# Side-chain swaps in a minibinder against Spore-associated protein A

The target was Spore-associated protein A from Actinoplanes.

Target sequence: MLKTRIGAAAVALAAGVTTIATGSAPAIAADVNPYSASAICGSGYSVIDKQVSEGEYYMYLLYNSSNGKNCAVTLKQANLGTKTLTDVYLIGQKNAGAAEDYGKFEYYAGPVYLYAPNECIQWGGFATVGGSTYYYNSPWEHCG

Starting binder: MKIELKNVKRKLPSFDDSGTEVPVKIVKSTADDGEVRFLATLGNDLFFWDADDPENENFQGDTPVFEEIVEVAKEVFEQ

The two are predicted to dock like this:
Amino acid sequence: MLKTRIGAAAVALAAGVTTIATGSAPAIAADVNPYSASAICGSGYSVIDKQVSEGEYYMYLLYNSSNGKNCAVTLKQANLGTKTLTDVYLIGQKNAGAAEDYGKFEYYAGPVYLYAPNECIQWGGFATVGGSTYYYNSPWEHCG
Amino acid sequence: MKIELKNVKRKLPSFDDSGTEVPVKIVKSTADDGEVRFLATLGNDLFFWDADDPENENFQGDTPVFEEIVEVAKEVFEQ
Repeated sequence: MLKTRIGAAAVALAAGVTTIATGSAPAIAADVNPYSASAICGSGYSVIDKQVSEGEYYMYLLYNSSNGKNCAVTLKQANLGTKTLTDVYLIGQKNAGAAEDYGKFEYYAGPVYLYAPNECIQWGGFATVGGSTYYYNSPWEHCG
Repeated sequence: MKIELKNVKRKLPSFDDSGTEVPVKIVKSTADDGEVRFLATLGNDLFFWDADDPENENFQGDTPVFEEIVEVAKEVFEQ
């Protein structure tokens, strides 16, 4: 992460880098998603799986052994602070049902929770970048 | 958001032409503003679409299977 600021009438010299526009209030947008999947899912949840698409999303599957629940989160890796279509889901293979969080979100979708003891799950979601959708869909896994 | 899951078996000739019914899981998500989306799994395949414009939201590649999945969703959710 590079801090850039400068304020002041930007175009000054020909000696190398020039120019930072005055009124650079937009520098508040983060280059990296500032949220943590563990913090979003809450106390007792630890990451057990993740799927990365660089520049689009990091998706996390978490588990809490004290309550037996799965948690899933999609962290956006582009368009942070701007509402874009984002999704995260958990689906049980047998009787656990499903959970999904879909909407136009600034930073992340989720958390979603699913109690699926002794049952495989599918998890995944998507993020939208440049009008395109980038997704992950797991196999049936984490069957215990 | 409201989540509804249907776990059904249907014949999907474009996926399996043996005449055997295959398990299909379809999740209907209704946002607080009333927007409806579907997410469906078929084995390891994922389909999802906007209820009012399925072609706009589908990026899974197998169009004939997708069209059959959309029809199953309409049937089981009475769309």

All structures, and every gain, loss or neutral effect described here, were computed rather than measured.

## The binder's strands and connecting loops

Round 1 combined L5H, L39Y and G43L in the starting binder, which served as the first template (the best design so far). L5 had rested against the target's G97 and A98, and L39 against its Y89, while the G43 backbone hydrogen-bonded to its Q122. The variant scored far below the template. No reliable pose emerged, and no single swap could be blamed.

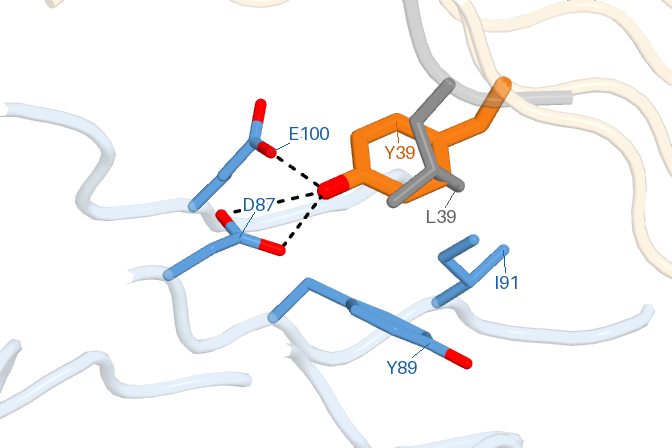
L39Y near target D87, Y89, I91 and E100, with the old side chain gray, the new one orange and target residues blue. Throughout, dashed lines are the polar contacts of just the one model drawn; some don't hold up in repeat predictions, and the text doesn't count them.

Round 2 tested E35S, N44D and E57K. E35 had grazed the target's Y102, the N44 backbone had hydrogen-bonded to its N137, and E57 had no steady contact. The set was predicted to impair binding. S35 and K57 only brushed the target, D44 lacked the backbone bond, and binder T41 lost its bond to target Q122. These lost bonds may have contributed.

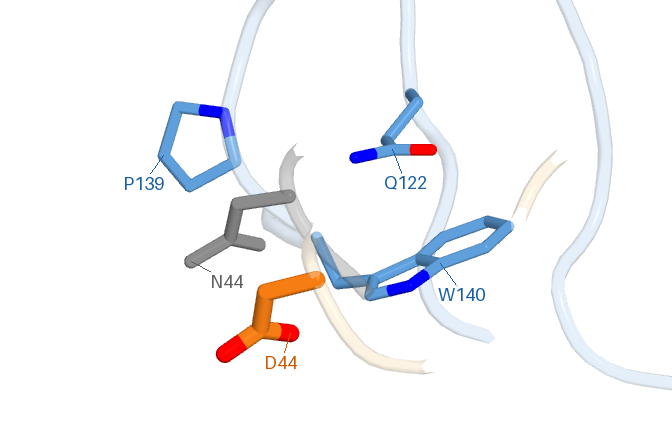
N44D near target Q122, P139 and W140.

In round 3, Q60S shortened a loop residue that lay against the target's Y135 and hydrogen-bonded to it. Predicted binding was essentially unchanged, and the template stayed. Serine kept the packing without the bond, suggesting that the bond added little.

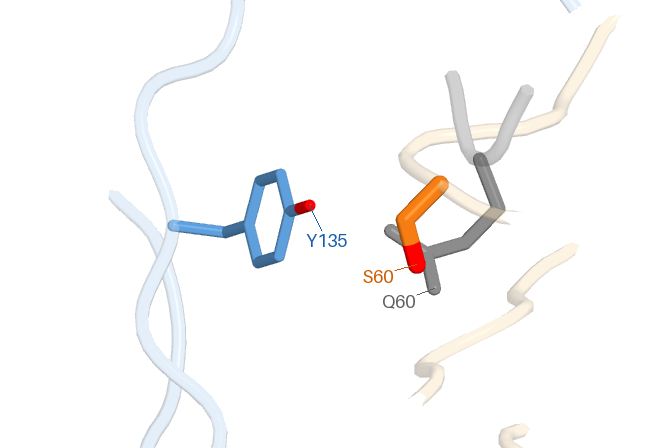
Q60S beside target Y135.

Round 4 introduced N7L in strand 1, where asparagine had only skimmed the target's K94. The swap was expected to reduce affinity. The binder could no longer be placed with confidence, which so faint a contact did not explain.

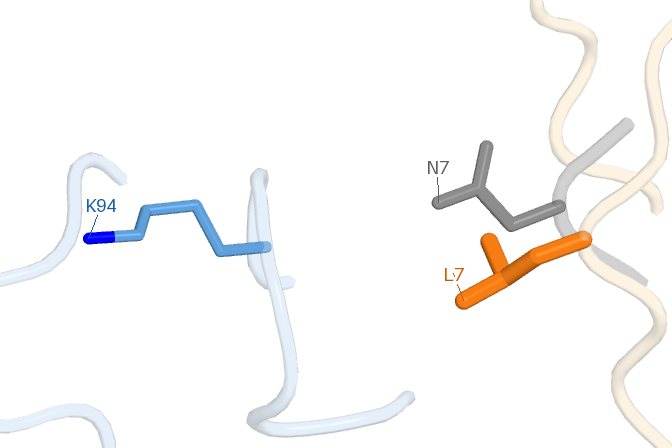
N7L beside target K94.

## The binder's sheet, facing target Y89 to Y102

Round 5 brought together I3T, A31K and N44D. I3 had packed against the target's A98 and E100, A31 had no lasting contact, and the N44 backbone bonded to target N137. This design was predicted to improve binding and became the template.

T3 hydrogen-bonded to the backbone of target A98 and touched A99 and E100. K31 lay along target Y102 and bonded to its backbone, while D44 kept the N137 bond. Polar side chains reaching exposed backbone plausibly helped, although the swaps' contributions were not separated.

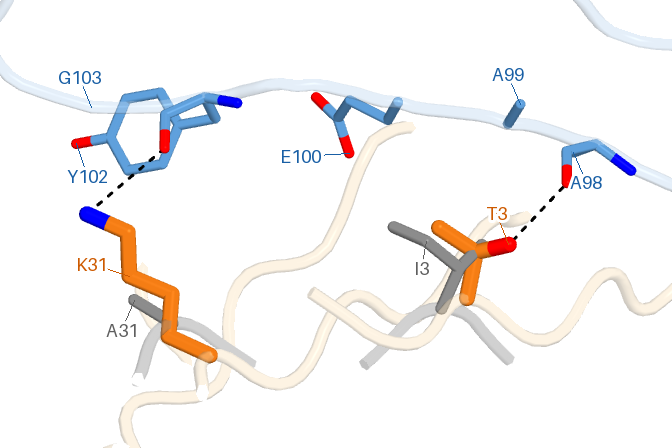
I3T and A31K with target A98, A99, E100, Y102 and G103.

Round 6 applied L39H, N58D and Q60E. L39 had contacted the target's Y89 and E100, while N58 and Q60 had packed and hydrogen-bonded with its T133 and Y135, respectively. A large loss of affinity was expected. No dependable pose was found. A polar ring in a hydrophobic contact or the added negative charge could have been responsible.

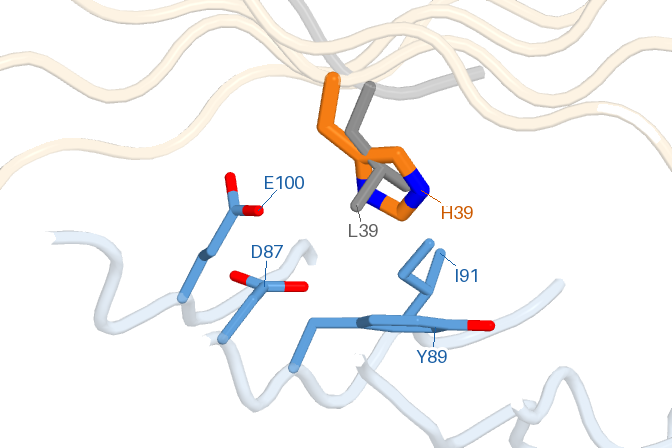
L39H among target D87, Y89, I91 and E100.

Round 7 made the single swap L5I, at a leucine nestled against the target's I91, G97 and A98. It scored far below the template. Isoleucine no longer reached I91, the pose shifted, and binder T3 and V27 also lost contacts. Isoleucine branches closer to the backbone than leucine, so shape apparently mattered here beyond hydrophobicity.

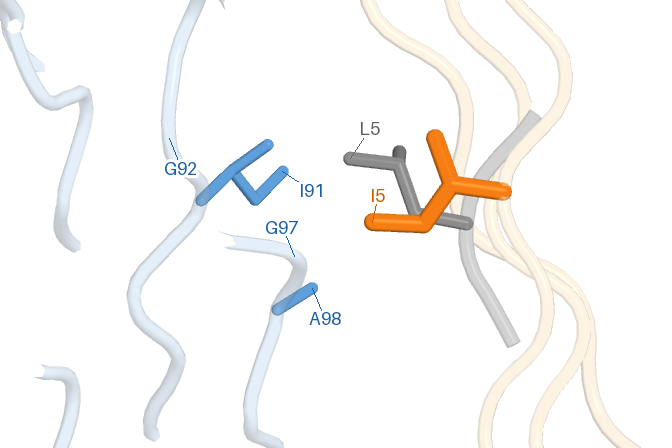
L5I with target I91, G92, G97 and A98.

In round 8, the swaps were R37L, G43A and D45P. R37 had packed and hydrogen-bonded with the target's Y102. The G43 backbone had bonded to target Q122 and N137, and the D45 backbone to N137. Together they were predicted to impair binding severely. The complex had no trustworthy pose. Replacing glycine and introducing proline may have strained the turn, but the loss of arginine could also have mattered.

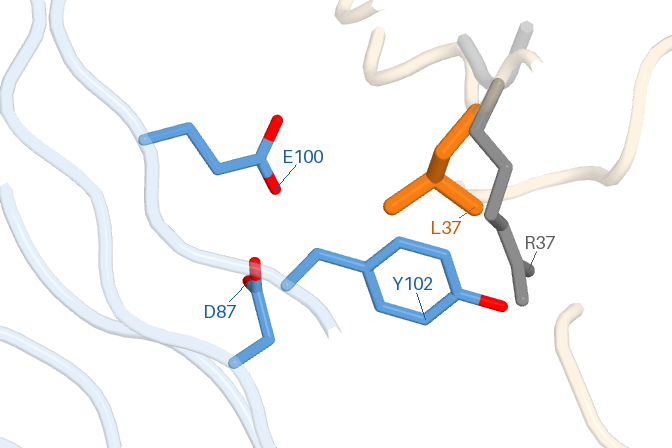
R37L near target D87, E100 and Y102.

## Binder strand 2 and the loops by target Y135 and N137

Round 9 tested K25Y in strand 2, where lysine lay across the target's I91, Q93 and W140. The swap was expected to enhance affinity greatly and was carried into the template. Tyrosine touched the same residues. Its broad, rigid ring probably covered this largely nonpolar patch better than a flexible, charged chain, outweighing contacts lost at binder L46 and N58.

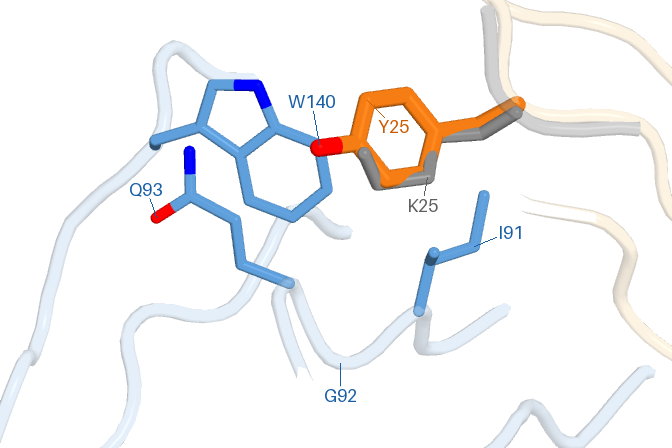
K25Y with target I91, G92, Q93 and W140.

Round 10 revisited Q60S, with glutamine now simply resting on the target's Y135. The variant scored about level with the template and was not adopted. Serine preserved that contact, and binder Y25 gained a bond to the target's Q93 backbone without evident benefit.

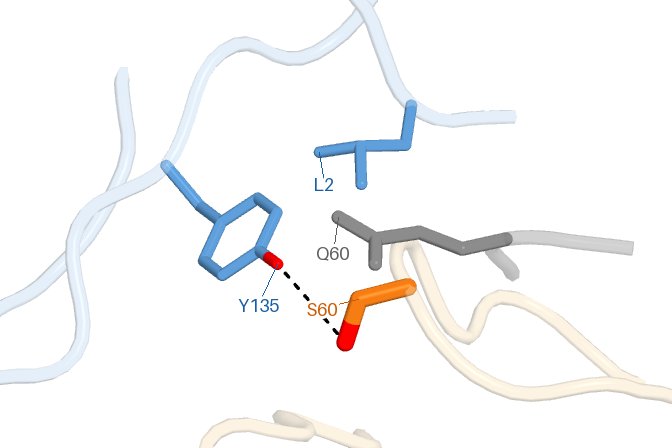
Q60S near target L2 and Y135.

Round 11 restored asparagine through D44N, where aspartate had only brushed the target's Y135 and N137. No real change in affinity was expected, so D44 remained. N44 made a backbone bond to N137. The tie suggested that the gain in round 5 came from I3T, A31K or both.

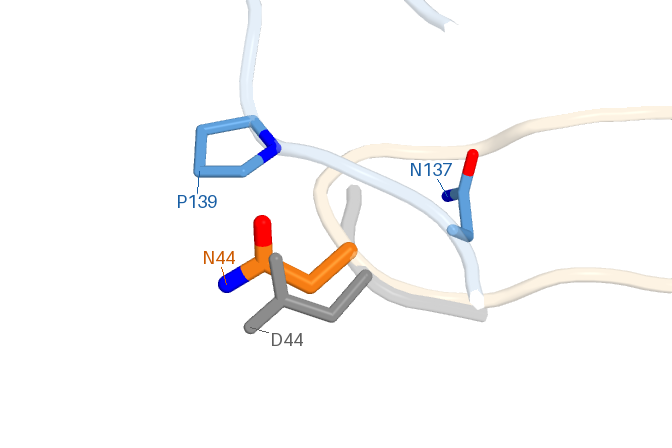
D44N beside target N137 and P139.

## Around target E100 and Y102

Round 12 reversed a charge with R37E, at a strand 3 arginine lying against the target's Y102. Binding was predicted to be impaired. Glutamate still touched Y102 but sat close to the target's acidic D87 and E100, making repulsion the likely cause.

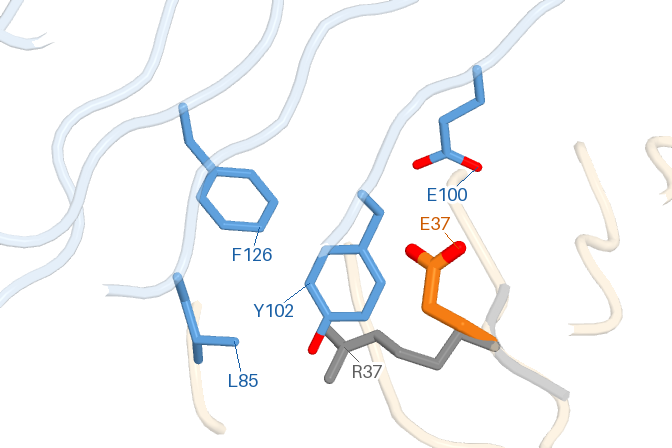
R37E with target L85, E100, Y102 and F126.

In round 13, L39F enlarged the residue packed against the target's Y89 and E100. It scored much like the template, which was retained. Phenylalanine also reached target I91, but binder Y25 lost that contact and L5 lost target A98. The ring seemed to redistribute packing rather than add to it.

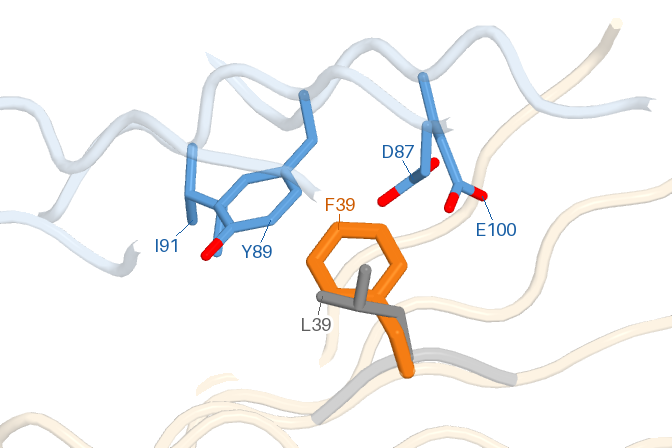
L39F among target D87, Y89, I91 and E100.

Round 14 placed M1F at the binder's N-terminus, where methionine leaned on the target's Y102. Reduced affinity was expected. Phenylalanine kept that contact and added target D101, so the contacts did not account for the decline.

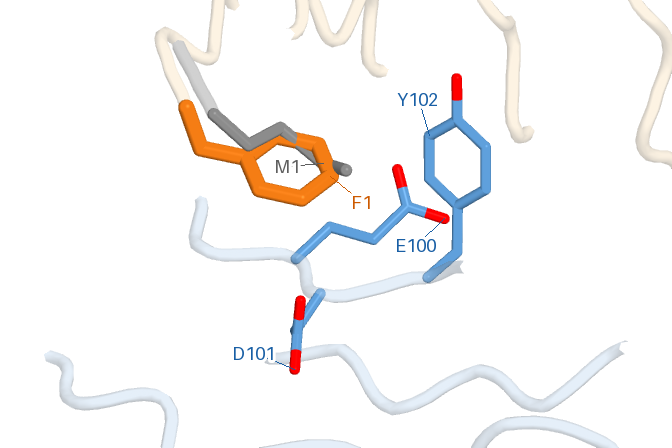
M1F near target E100, D101 and Y102.

## Around target Q93, T133 and Y135

Round 15 combined N7L, N58R and Q60S. N7 now hydrogen-bonded to the target's Q93 backbone, and N58 and Q60 both touched its Y135. The combination scored below the template. R58 spread across target L85, T133 and Y135, and S60 kept its contact, but L7 had no steady partner. Given rounds 3, 4 and 10, N7L was the likeliest cause, though N58R was never tested alone.

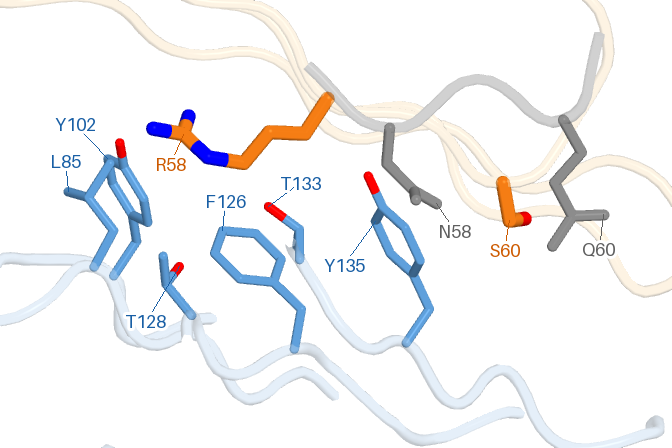
N58R and Q60S with target L85, Y102, F126, T128, T133 and Y135.

Round 16 added a hydroxyl through F48Y, on a strand 4 ring packed against the target's F126 and T133. Predicted binding barely moved, and F48 was kept. Tyrosine stayed on F126 and hydrogen-bonded to T133, perhaps an even trade for the earlier packing.

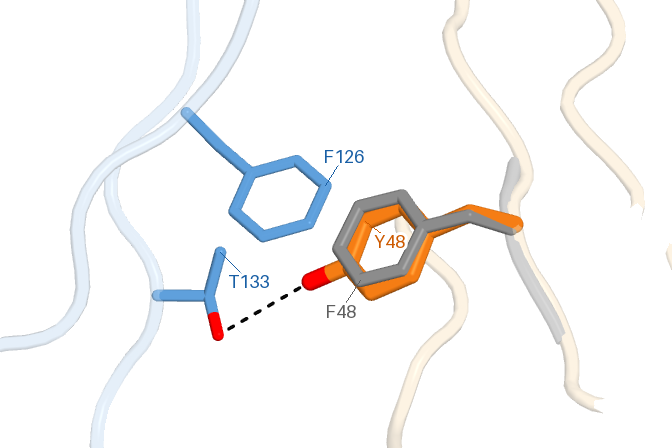
F48Y beside target F126 and T133.

Round 17 tried Q60D at the glutamine touching the target's Y135. Affinity was expected to stay about the same, and the template stood. Aspartate maintained the contact, again suggesting a tolerant position.

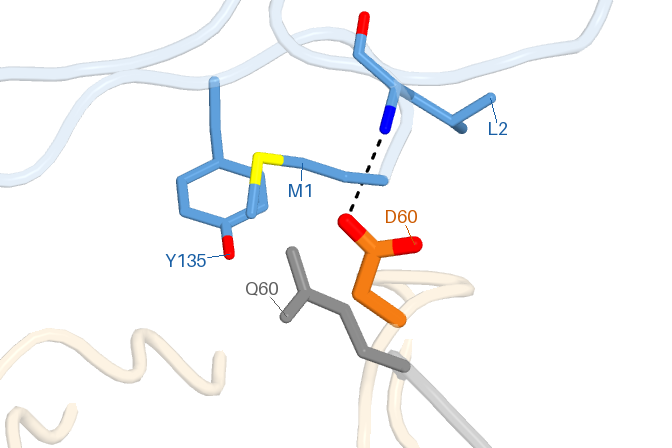
Q60D near target M1, L2 and Y135.

## The interface as a whole

The best design was the template from round 9, carrying I3T, K25Y, A31K and N44D. It scored far above the starting binder and had a confidently modelled interface.

Final binder: MKTELKNVKRKLPSFDDSGTEVPVYIVKSTKDDGEVRFLATLGDDLFFWDADDPENENFQGDTPVFEEIVEVAKEVFEQ

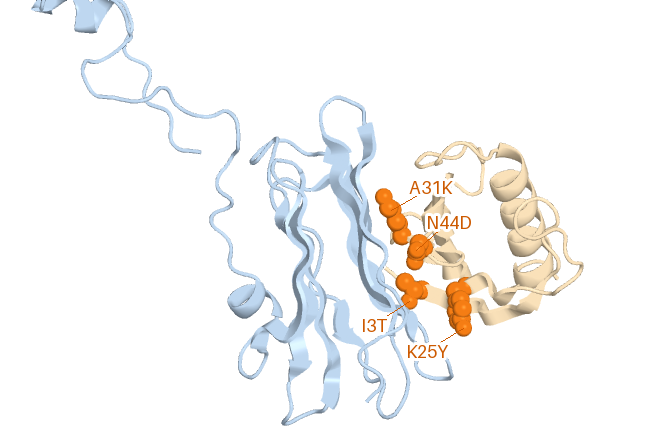
The final complex, with the target pale blue, the binder pale orange and side chains that differ from the start as orange spheres.

The predictions favored a binder sheet that covered the target's hydrophobic and aromatic residues. The clearest preferences were tyrosine at binder position 25, over target I91, Q93 and W140, and leucine at position 5, against target I91, G97 and A98. Binder position 39 accepted leucine or phenylalanine on target Y89, and position 48 accepted phenylalanine or tyrosine on target F126. Binder V27 and L46 added hydrophobic packing but were never varied.

Around this core, the predictions favored polar side chains: binder T3 and K31, supported only as a pair, N7 by the target's Q93 backbone, and R37 on its Y102. Binder S29, T41 and the G43 backbone supplied hydrogen bonds to target E100, Q122 and N137. Binder positions 44 and 60 tolerated the polar alternatives tested singly.

The predictions argued against an acidic side chain at binder position 37, near target D87 and E100, and against isoleucine at 5, leucine at 7 and phenylalanine at 1. Replacing G43 or putting a polar ring at position 39 also looked risky, although those swaps were seen only in combinations.